The target was a DUF2283 domain-containing protein: MKFEYDKTVDAGYIYVADDIAEGEAVKTIQLNDNIILDFDKNGKLLGIEILDASKVLNKNVLLQSE

The starting antibody Fv, with heavy chain (HC) and light chain (LC) each numbered sequentially, was: VH: QVQLVQSGAEVKKPGSSVKVSCRASGGNFRNAVISWVRQAPGQGLEWMGGIFVSNGKTHYAQKFQGRVTITADASTSTAYMELSSLRSEDTAVYYCARRPDSKIGNLRSLANLLHYWGQGTLVTVSS VL: AIRMTQSPSSVSASVGDRVTITCRASQSIYSFLAWYQQKPGKAPKLLIYSASRLVSGVPSRFSGSGSGTDFTLTISSLQPEDFATYYCQQKLSYVITFGPGTKVDIK

A model of the two together, with the target as the first chain:
């Protein structure tokens, strides 16, 4: 699994699949204010979006991804 | 900074087609998601469709399915919208719009945000 | 498709008034909602995304709230430059829908 952080929008992404084509997610569920789940057409979890990542993730995690 | 410049106004006859261009500068066009939105005189905003430039994937509003084609040319940083079988009710200003730049292309929370807008292209359909 | 409604369709207000515009989705869109301002003859301008997140450079008198199906845009103290039409937009689906718009006119 891979994690990326974009400081400019304060958002993170956990790649559950190794490679994800843009637009591949066909179903998206927001679990709470900060966690979004992206699924493919077959119901497989593609990735996890983390909003306000600086508020909900440890600073060391964010710095590693920069 | 991202800028979007559209082709000029057009006057068309019913039954013909129009192709509007949207040239982007700044940002990374290969990561762009470009939407097309129209607005008839005195009316609200109507989304027509969009394209993920990275892989060419398109989504269209059902109303326009079969009449609209959206394409992108990464070598010229230009997106296109072609609308066929024009009718008088297609008279509108046509806008292109683009999501915020992000190094993370898979963010659904940003995918169809319309942050950068072109100046609009008036298409008039009359006999 | 997800239908969006807005209320009111128009409002007459004075400078300094508090203005509240509501947007309702036909099904839950969680917080996947954006607000746009449009002045006559101009392209729309993104104000708020993810229901409550203010775009950099947008005045703090604008705020958004809500989740699920009911959302609100508030202008705490209306300024002359705020007379415009305001649109909500759902973006849960790759197929976007706009609300019909709310026109804010000078009284």
């Amino acid at each position: 699994m891979k994690f990326e952080y974009d400081k400019t929008v304060d958002a993170g992404y956990i790649y559950v699949a190794d490679d994800i084509a843009e637009g591949e997610a066909v179903k998206t569920i927001q679990l709470n204010d900060n966690i979004i789940l992206d699924f493919d057409k077959n119901g497989k979890l593609l990735g996890i979006e983390i909003l306000d990542a600086s508020k909900v993730l440890n600073k060391n995690v964010l710095l590693q991804s920069e | 900074q991202v800028q979007l410049v559209q082709s000029g106004a057009e006057v068309k006859k019913p039954g013909s087609s129009v192709k509007v261009s949207c040239r982007a500068s700044g940002g990374n066009f290969r990561n762009a998601v470009i939407s097309w939105v129209r607005q008839a005189p005195g009316q609200g905003l109507e989304w027509m469709g969009g394209i993920f430039v990275s892989n060419g994937k398109t989504h269209y509003a059902q109303k326009f399915q079969g009449r609209v084609t959206i394409t992108a040319d990464a070598s010229t940083s230009t997106a296109y919208m072609e609308l066929s079988s024009l009718r008088s009710e297609d008279t509108a200003v046509y806008y292109c719009a683009r999501r915020p730049d992000s190094k993370i292309g898979n963010l659904r929370s940003l995918a169809n945000l319309l942050h950068y807008w072109g100046q609009g292209t008036l298409v008039t359909v009359s006999s | 498709a997800i239908r969006m409604t807005q209320s009111p369709s128009s409002v007459s207000a004075s400078v300094g008034d508090r203005v509240t515009i509501t947007c309702r989705a036909s099904q839950s869109i969680y917080s996947f909602l954006a607000w746009y301002q449009q002045k006559p003859g101009k392209a729309p301008k993104l104000l708020i995304y993810s229901a409550s997140r203010l775009v950099s450079g947008v005045p703090s008198r604008f705020s958004g709230s809500g989740s699920g199906t009911d959302f609100t845009l508030t202008i705490s103290s209306l300024q002359p430059e705020d007379f415009a039409t305001y649109y909500c937009q759902q973006k849960l689906s790759y197929v976007i829908t706009f609300g019909p718009g709310t026109k804010v006119d000078i009284k």

All structures and binding effects here came from computation, not from experiment.

The first variant paired HC Arg99Lys with LC Tyr30Leu, and the predicted change in binding was a decrease. HC Arg99, in CDR-H3, had formed a salt bridge with target Glu22, while LC Tyr30, in CDR-L1, lay against target Ile29 and Gln30. Lysine kept the charge and leucine some hydrophobic bulk, but the complex could not be modelled reliably enough to show which replacement fell short. The starting design remained the parent sequence.

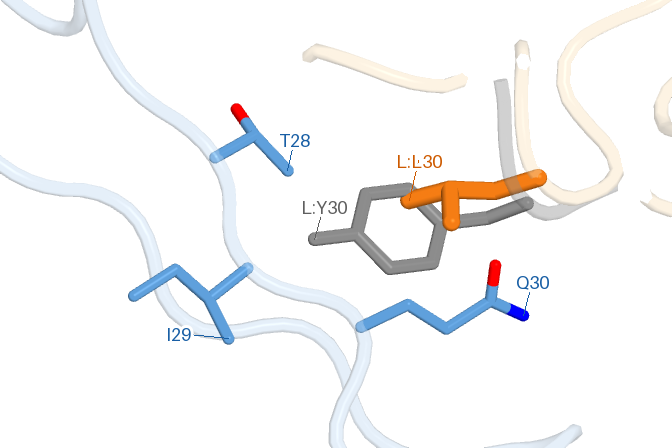
LC Tyr30Leu beside target Thr28, Ile29 and Gln30, with the old side chain gray, the new one orange and target residues blue. Here and below, any dashes link polar atoms that lie close in one sampled model; the discussion ignores those that don't recur across predictions.

With HC Gly105Leu, the antibody was predicted to grip the target better. The CDR-H3 glycine had only grazed target Glu22, whereas leucine packed against it, probably using the nonpolar stem of the glutamate. In CDR-H2, HC Lys57 also gained a hydrogen bond to the backbone of target Gly23. This variant became the parent sequence.

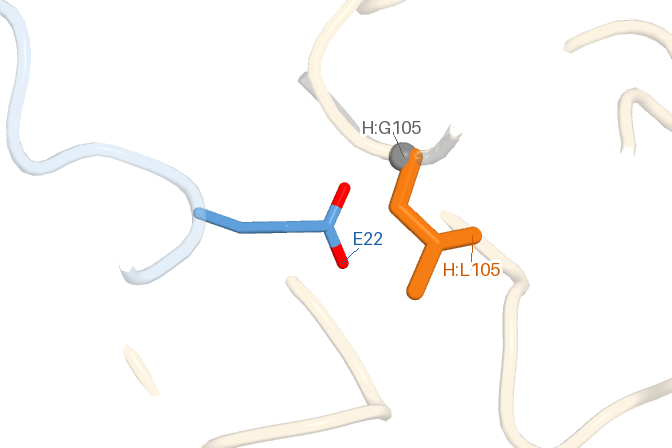
HC Gly105Leu beside target Glu22.

HC Lys103Pro with HC Leu105Tyr likely made a poorer binder than the parent sequence. The lysine had hydrogen-bonded to the backbone of target Tyr5 and, through its own backbone, to target Asp6. Proline, which has no amide hydrogen, still touched Asp6 but made neither bond, and HC Ile104 lost contact with target Gly12. Since the tyrosine still covered target Glu22, proline seemed the likelier cause, though it was not tested alone. Neither substitution was kept.

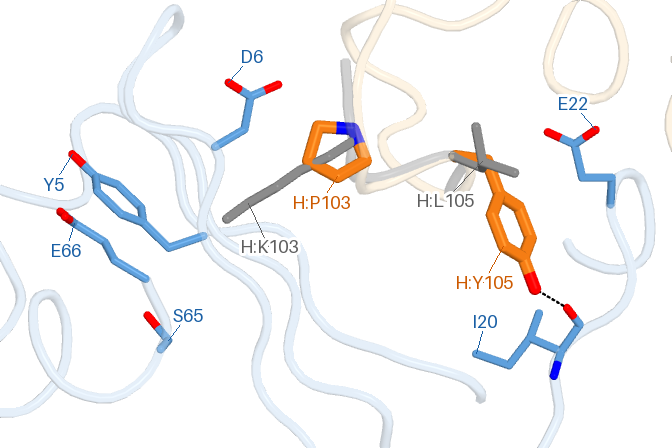
HC Lys103Pro and Leu105Tyr with target Tyr5, Asp6, Ile20 and Glu22.

LC Phe32Val pushed predicted binding sharply downward and was dropped. The CDR-L1 ring had rested on Thr28 and Ile36 in the target's strands, and valine, presumably too short to reach them, made no lasting contact. HC Arg108 picked up packing and a hydrogen bond at target Ala25, which evidently did not compensate.

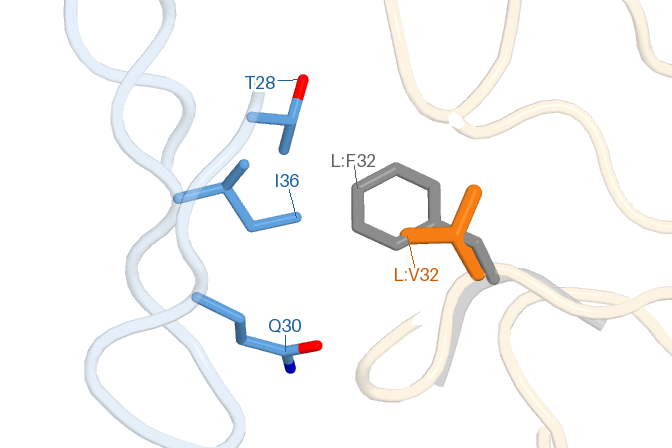
LC Phe32Val with target Thr28, Gln30 and Ile36.

For LC Phe32Asn with LC Tyr94Gln, the computed change in binding was a large decrease. Asparagine only brushed target Thr28 and left Ile36, and target Gln30 lost its packing with LC Tyr30 and its hydrogen bond with LC Ser31. In CDR-L3, glutamine preserved the tyrosine's bond to the backbone of target Ala25 and traded packing on target Gly23 for a hydrogen bond. Losing the phenylalanine could have been enough, judging by the valine variant, and the parent sequence stood.

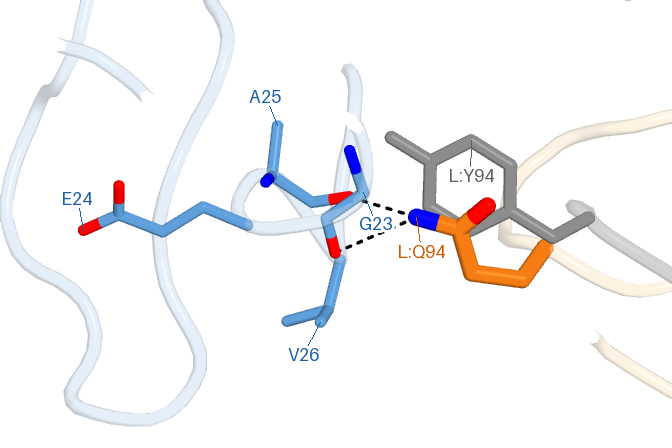
LC Tyr94Gln with target Gly23, Glu24, Ala25 and Val26.

With HC Leu105Pro and LC Phe32Lys, the modelled grip was far worse, and both were discarded. No dependable structure emerged to show what replaced the leucine's contact with target Glu22 or the ring's with target Thr28 and Ile36. Proline may have distorted CDR-H3, and a charged lysine was a plausible mismatch for that largely nonpolar patch.

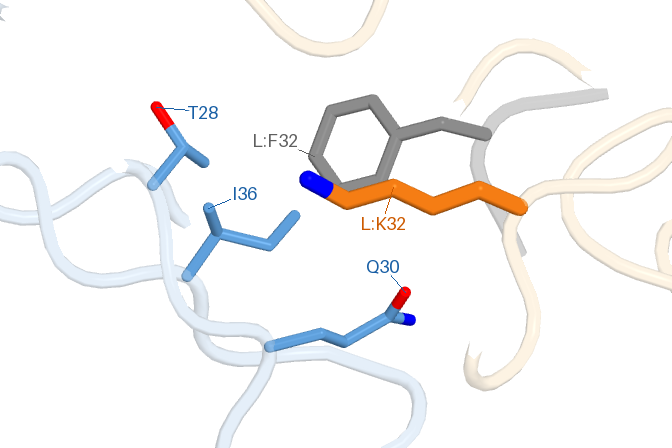
LC Phe32Lys with target Thr28, Gln30 and Ile36.

HC Arg99Asn with LC Leu92Gln likely gave a weaker binder than the parent sequence. The short, neutral asparagine gave up the salt bridge to target Glu22. In CDR-L3, glutamine lost the leucine's marginal contact with target Thr28, and LC Tyr94 lost its bond to target Ala25. The pair was set aside. Both replacements of HC Arg99 had now fared worse, suggesting a preference for arginine's reach and guanidinium group, although each came with a second substitution.

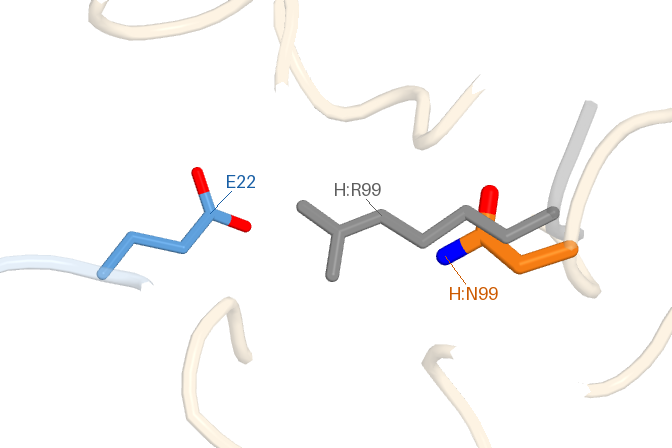
HC Arg99Asn beside target Glu22.

HC Ile104Gln drove computed binding steeply downward and was not retained. This CDR-H3 isoleucine had nestled among target Glu4, Tyr5, Asp6, Gly12 and Tyr13. The variant could not be placed on the target with confidence, but the simplest inference was that this strand surface suited a branched hydrocarbon much better than an amide, which is costly to bury without hydrogen-bond partners.

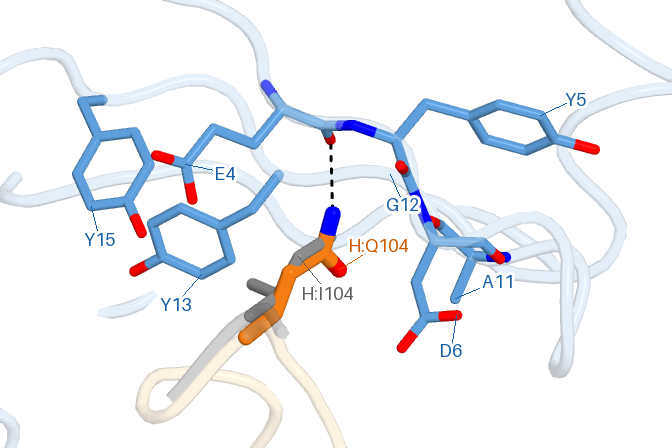
HC Ile104Gln with target Glu4, Tyr5, Asp6, Gly12 and Tyr13.

For HC Ser109Tyr with LC Ser31Gln, the predicted change in binding was essentially none. In CDR-H3, tyrosine exchanged the serine's side-chain hydrogen bond to target Glu49 for packing on target Leu51, which LC Arg53 stopped touching. In CDR-L1, glutamine added a bond to target Asp33. The two positions kept their backbone bonds, to target Glu49 and Gln30 respectively. Gains and losses may have cancelled, and the parent sequence was unchanged.

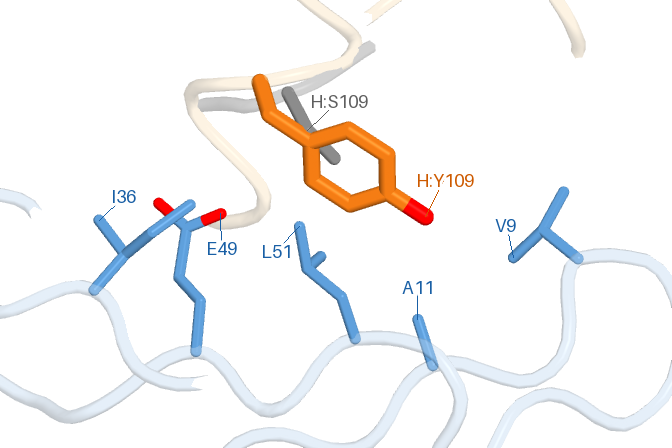
HC Ser109Tyr with target Val9, Ala11, Ile36, Glu49 and Leu51.

With HC Ala111Tyr and LC Val55Gln, the antibody was expected to hold the target more tightly, and both entered the parent sequence. Neither position, in CDR-H3 and CDR-L2 respectively, touched the target consistently before or after, and HC Lys103 actually lost its backbone bond to target Asp6. The contacts did not explain the gain.

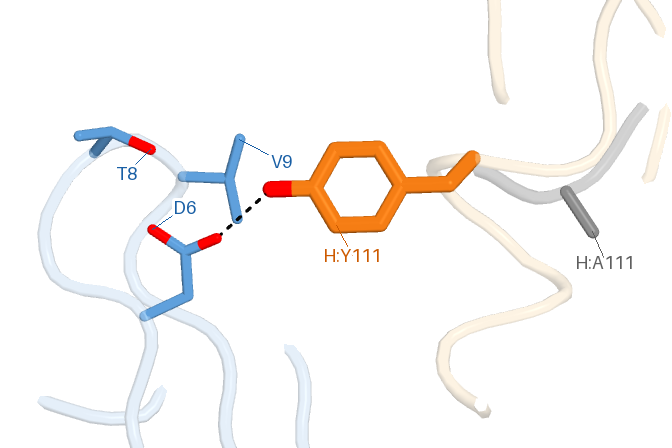
HC Ala111Tyr with target Asp6, Thr8 and Val9.

HC Phe52Thr with HC Leu110Phe was likely on par with the parent sequence. In CDR-H2, threonine gave up most of the ring's contact with target Glu22 and Gly23, and HC Ser54, Asn55 and Lys57 lost their hydrogen bonds to that loop. In return, HC His59 bonded to target Glu22, HC Lys103 recovered its bond to target Asp6, and the new CDR-H3 phenylalanine reached target Leu51 as well as Val9. It looked like an even trade, and the pair was not adopted.

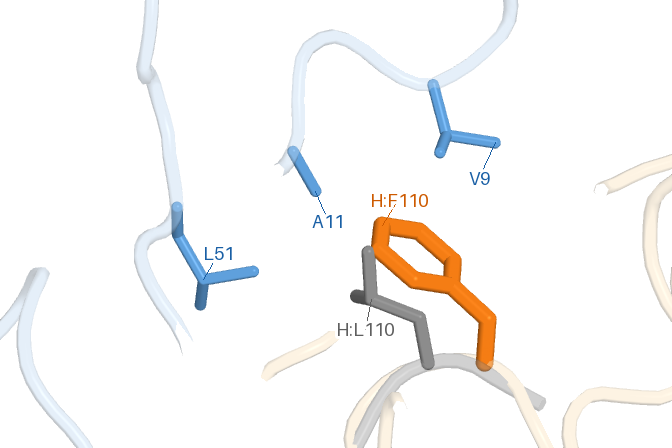
HC Leu110Phe with target Val9, Ala11 and Leu51.

Together, HC Asn106Gln and LC Lys91Thr pushed predicted binding upward and were carried forward. The CDR-H3 asparagine had packed against target Tyr13 and Ile20. Longer by a methylene, glutamine kept both contacts, reached target Tyr15 and hydrogen-bonded to the backbone of Ile20, although HC Ser54 lost its bond to target Glu22. The extra reach was a reasonable explanation, but an indirect contribution from LC position 91, in CDR-L3 and without stable target contact in either form, could not be excluded.

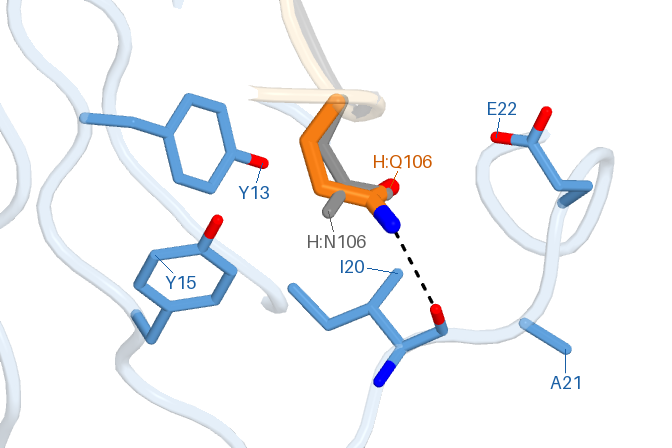
HC Asn106Gln with target Tyr13, Tyr15, Ile20, Ala21 and Glu22.

The computed effect of LC Ser31Pro was a decrease in binding, so serine stayed. Its backbone had hydrogen-bonded to target Gln30, whereas proline merely leaned on that residue. HC Arg108 and LC Phe32 also lost their packing on target Thr28. Glutamine had earlier preserved the bond, which suggested that this position depended more on its backbone amide than on its side chain.

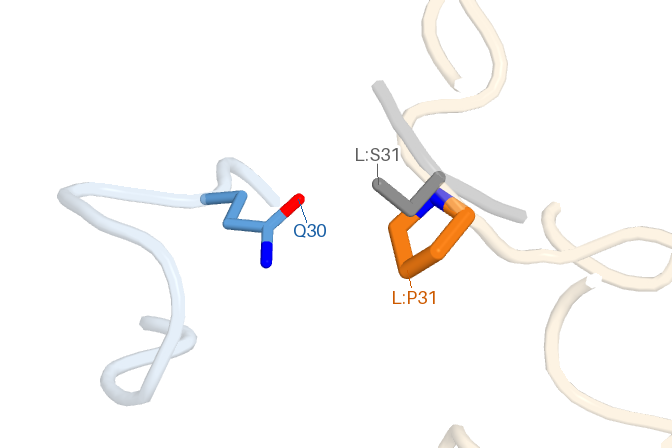
LC Ser31Pro beside target Gln30.

With HC Val33Ile and HC Asn112Leu, the predicted grip improved, and the variant became the parent sequence. The CDR-H1 valine had just skimmed target Glu22, and isoleucine made no persistent contact. Neither residue at HC position 112, in CDR-H3, engaged the target, and LC Tyr94 lost some packing on target Ala25. Nothing in these contacts accounted for the improvement, and better packing within the antibody was only a guess.

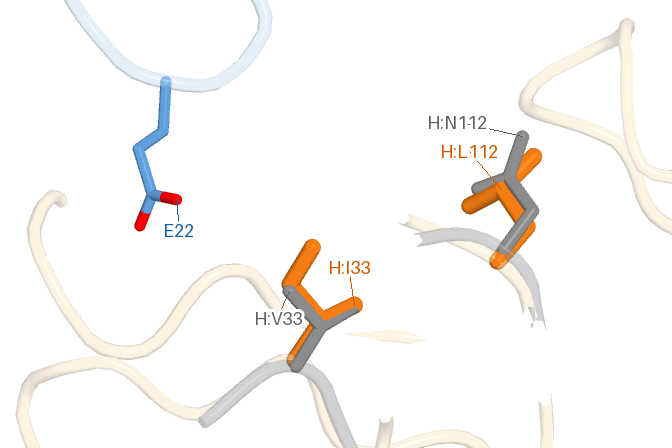
HC Val33Ile and Asn112Leu with target Glu22.

The reversion HC Tyr111Ala likely left binding level with the parent sequence, which kept its tyrosine. By this stage the ring lay against target Glu22 and the residue hydrogen-bonded to the backbone of target Gly23. Alanine lost both interactions, while LC Tyr94 regained its packing on target Ala25 and HC Lys103 lost its backbone bond to target Asp6. The tyrosine's contacts thus seemed dispensable. That hinted at a part for LC Val55Gln in the earlier gain, though the surrounding sequence had since changed.

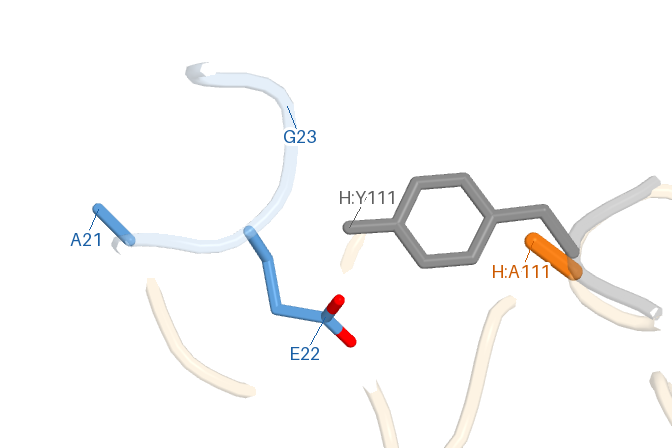
HC Tyr111Ala with target Ala21, Glu22 and Gly23.

HC Arg108Gly with LC Leu92Val sent modelled binding far downward and was rejected. The CDR-H3 arginine had packed against and hydrogen-bonded to target Thr28 while its backbone bonded to target Glu49. Glycine kept only a faint touch on Glu49, and valine lost the leucine's contact with Thr28. HC Tyr111 and LC Tyr94 also lost their bonds to the target backbone. Uncovering Thr28 and loosening CDR-H3 probably both hurt, but the substitutions could not be separated.

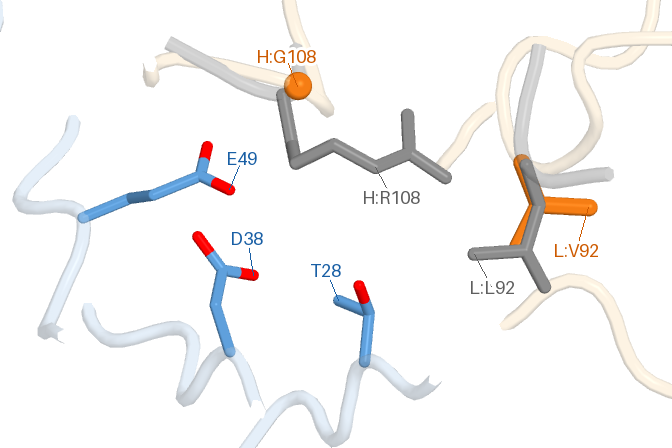
HC Arg108Gly and LC Leu92Val with target Thr28, Asp38 and Glu49.

For HC Arg108Gln with HC Tyr111Pro, the prediction was a large decrease in binding, and the parent sequence again stood. The arginine had linked target Thr28 and Glu49, and the tyrosine had met target Glu22 and Gly23, but the new model was too uncertain to interpret. Since alanine had been tolerated at HC position 111, the missing ring was a less likely cause than the missing arginine or strain from proline.

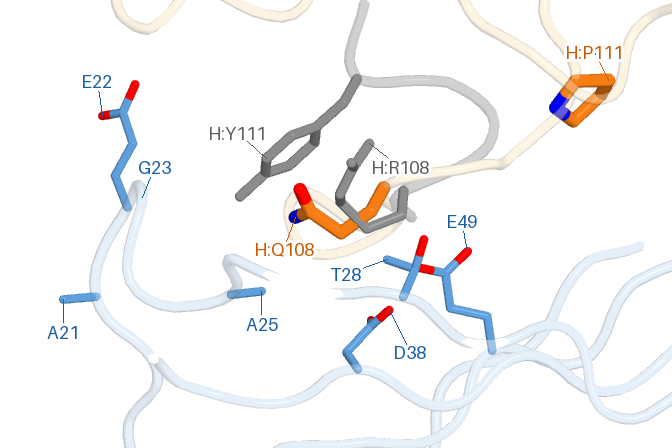
HC Arg108Gln and Tyr111Pro with target Glu22, Gly23, Thr28 and Glu49.

With LC Tyr94Arg, the antibody was predicted to grip less well, and tyrosine was retained. It had lain on target Gly23 and hydrogen-bonded to the backbone of target Ala25. Arginine replaced both interactions with a bond to the Gly23 backbone, while HC Lys57 lost its own bond there. A flat ring probably fitted over the glycine better than a flexible, charged chain.

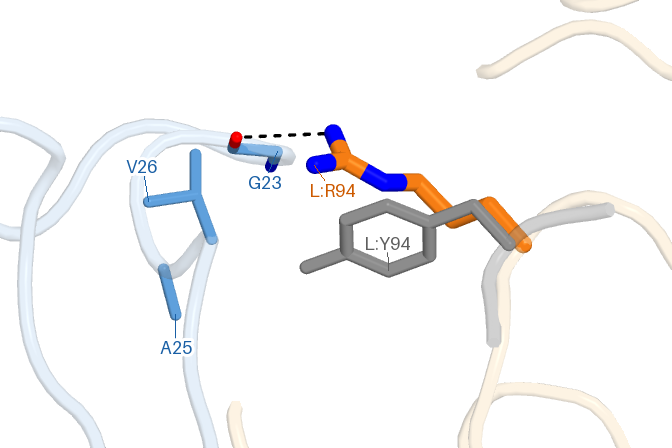
LC Tyr94Arg with target Gly23, Ala25 and Val26.

The best design overall carried HC Val33Ile, Gly105Leu, Asn106Gln, Ala111Tyr and Asn112Leu, together with LC Val55Gln and Lys91Thr. It was predicted to bind far better than the starting antibody, through a confidently modelled interface.

Its sequence was: VH: QVQLVQSGAEVKKPGSSVKVSCRASGGNFRNAIISWVRQAPGQGLEWMGGIFVSNGKTHYAQKFQGRVTITADASTSTAYMELSSLRSEDTAVYYCARRPDSKILQLRSLYLLLHYWGQGTLVTVSS VL: AIRMTQSPSSVSASVGDRVTITCRASQSIYSFLAWYQQKPGKAPKLLIYSASRLQSGVPSRFSGSGSGTDFTLTISSLQPEDFATYYCQQTLSYVITFGPGTKVDIK

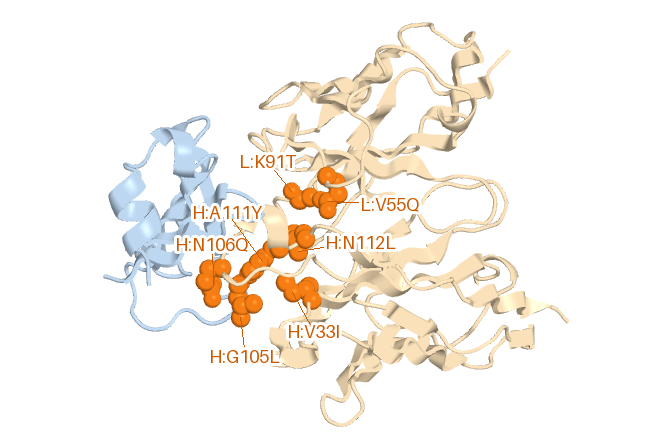
The whole final complex, with the target pale blue, the antibody pale orange and side chains that differ from the start as orange spheres.

The predictions favored a binder that laid CDR-H3 across the target's strands and neighboring loop, supported by LC aromatics. The clearest preferences, each from a single substitution, were for hydrophobic HC Ile104 against target Tyr5 and Tyr13, aromatic LC Phe32 over target Thr28 and Ile36, aromatic LC Tyr94 on target Gly23, aliphatic HC Leu105 against target Glu22, and a free backbone amide at LC position 31 for target Gln30. Paired substitutions pointed less firmly to HC Arg99 for the salt bridge with target Glu22, HC Arg108 between target Thr28 and Glu49, and the longer amide of HC Gln106 for target Tyr15 and Ile20. HC positions 52, 109, 110 and 111 appeared more forgiving, and some gains came without any new direct contact. The changes to avoid, by these predictions, were shrinking the hydrophobic anchors or making them polar, replacing either of those arginines, and putting proline into the contact loops, especially where the backbone itself bonded to the target.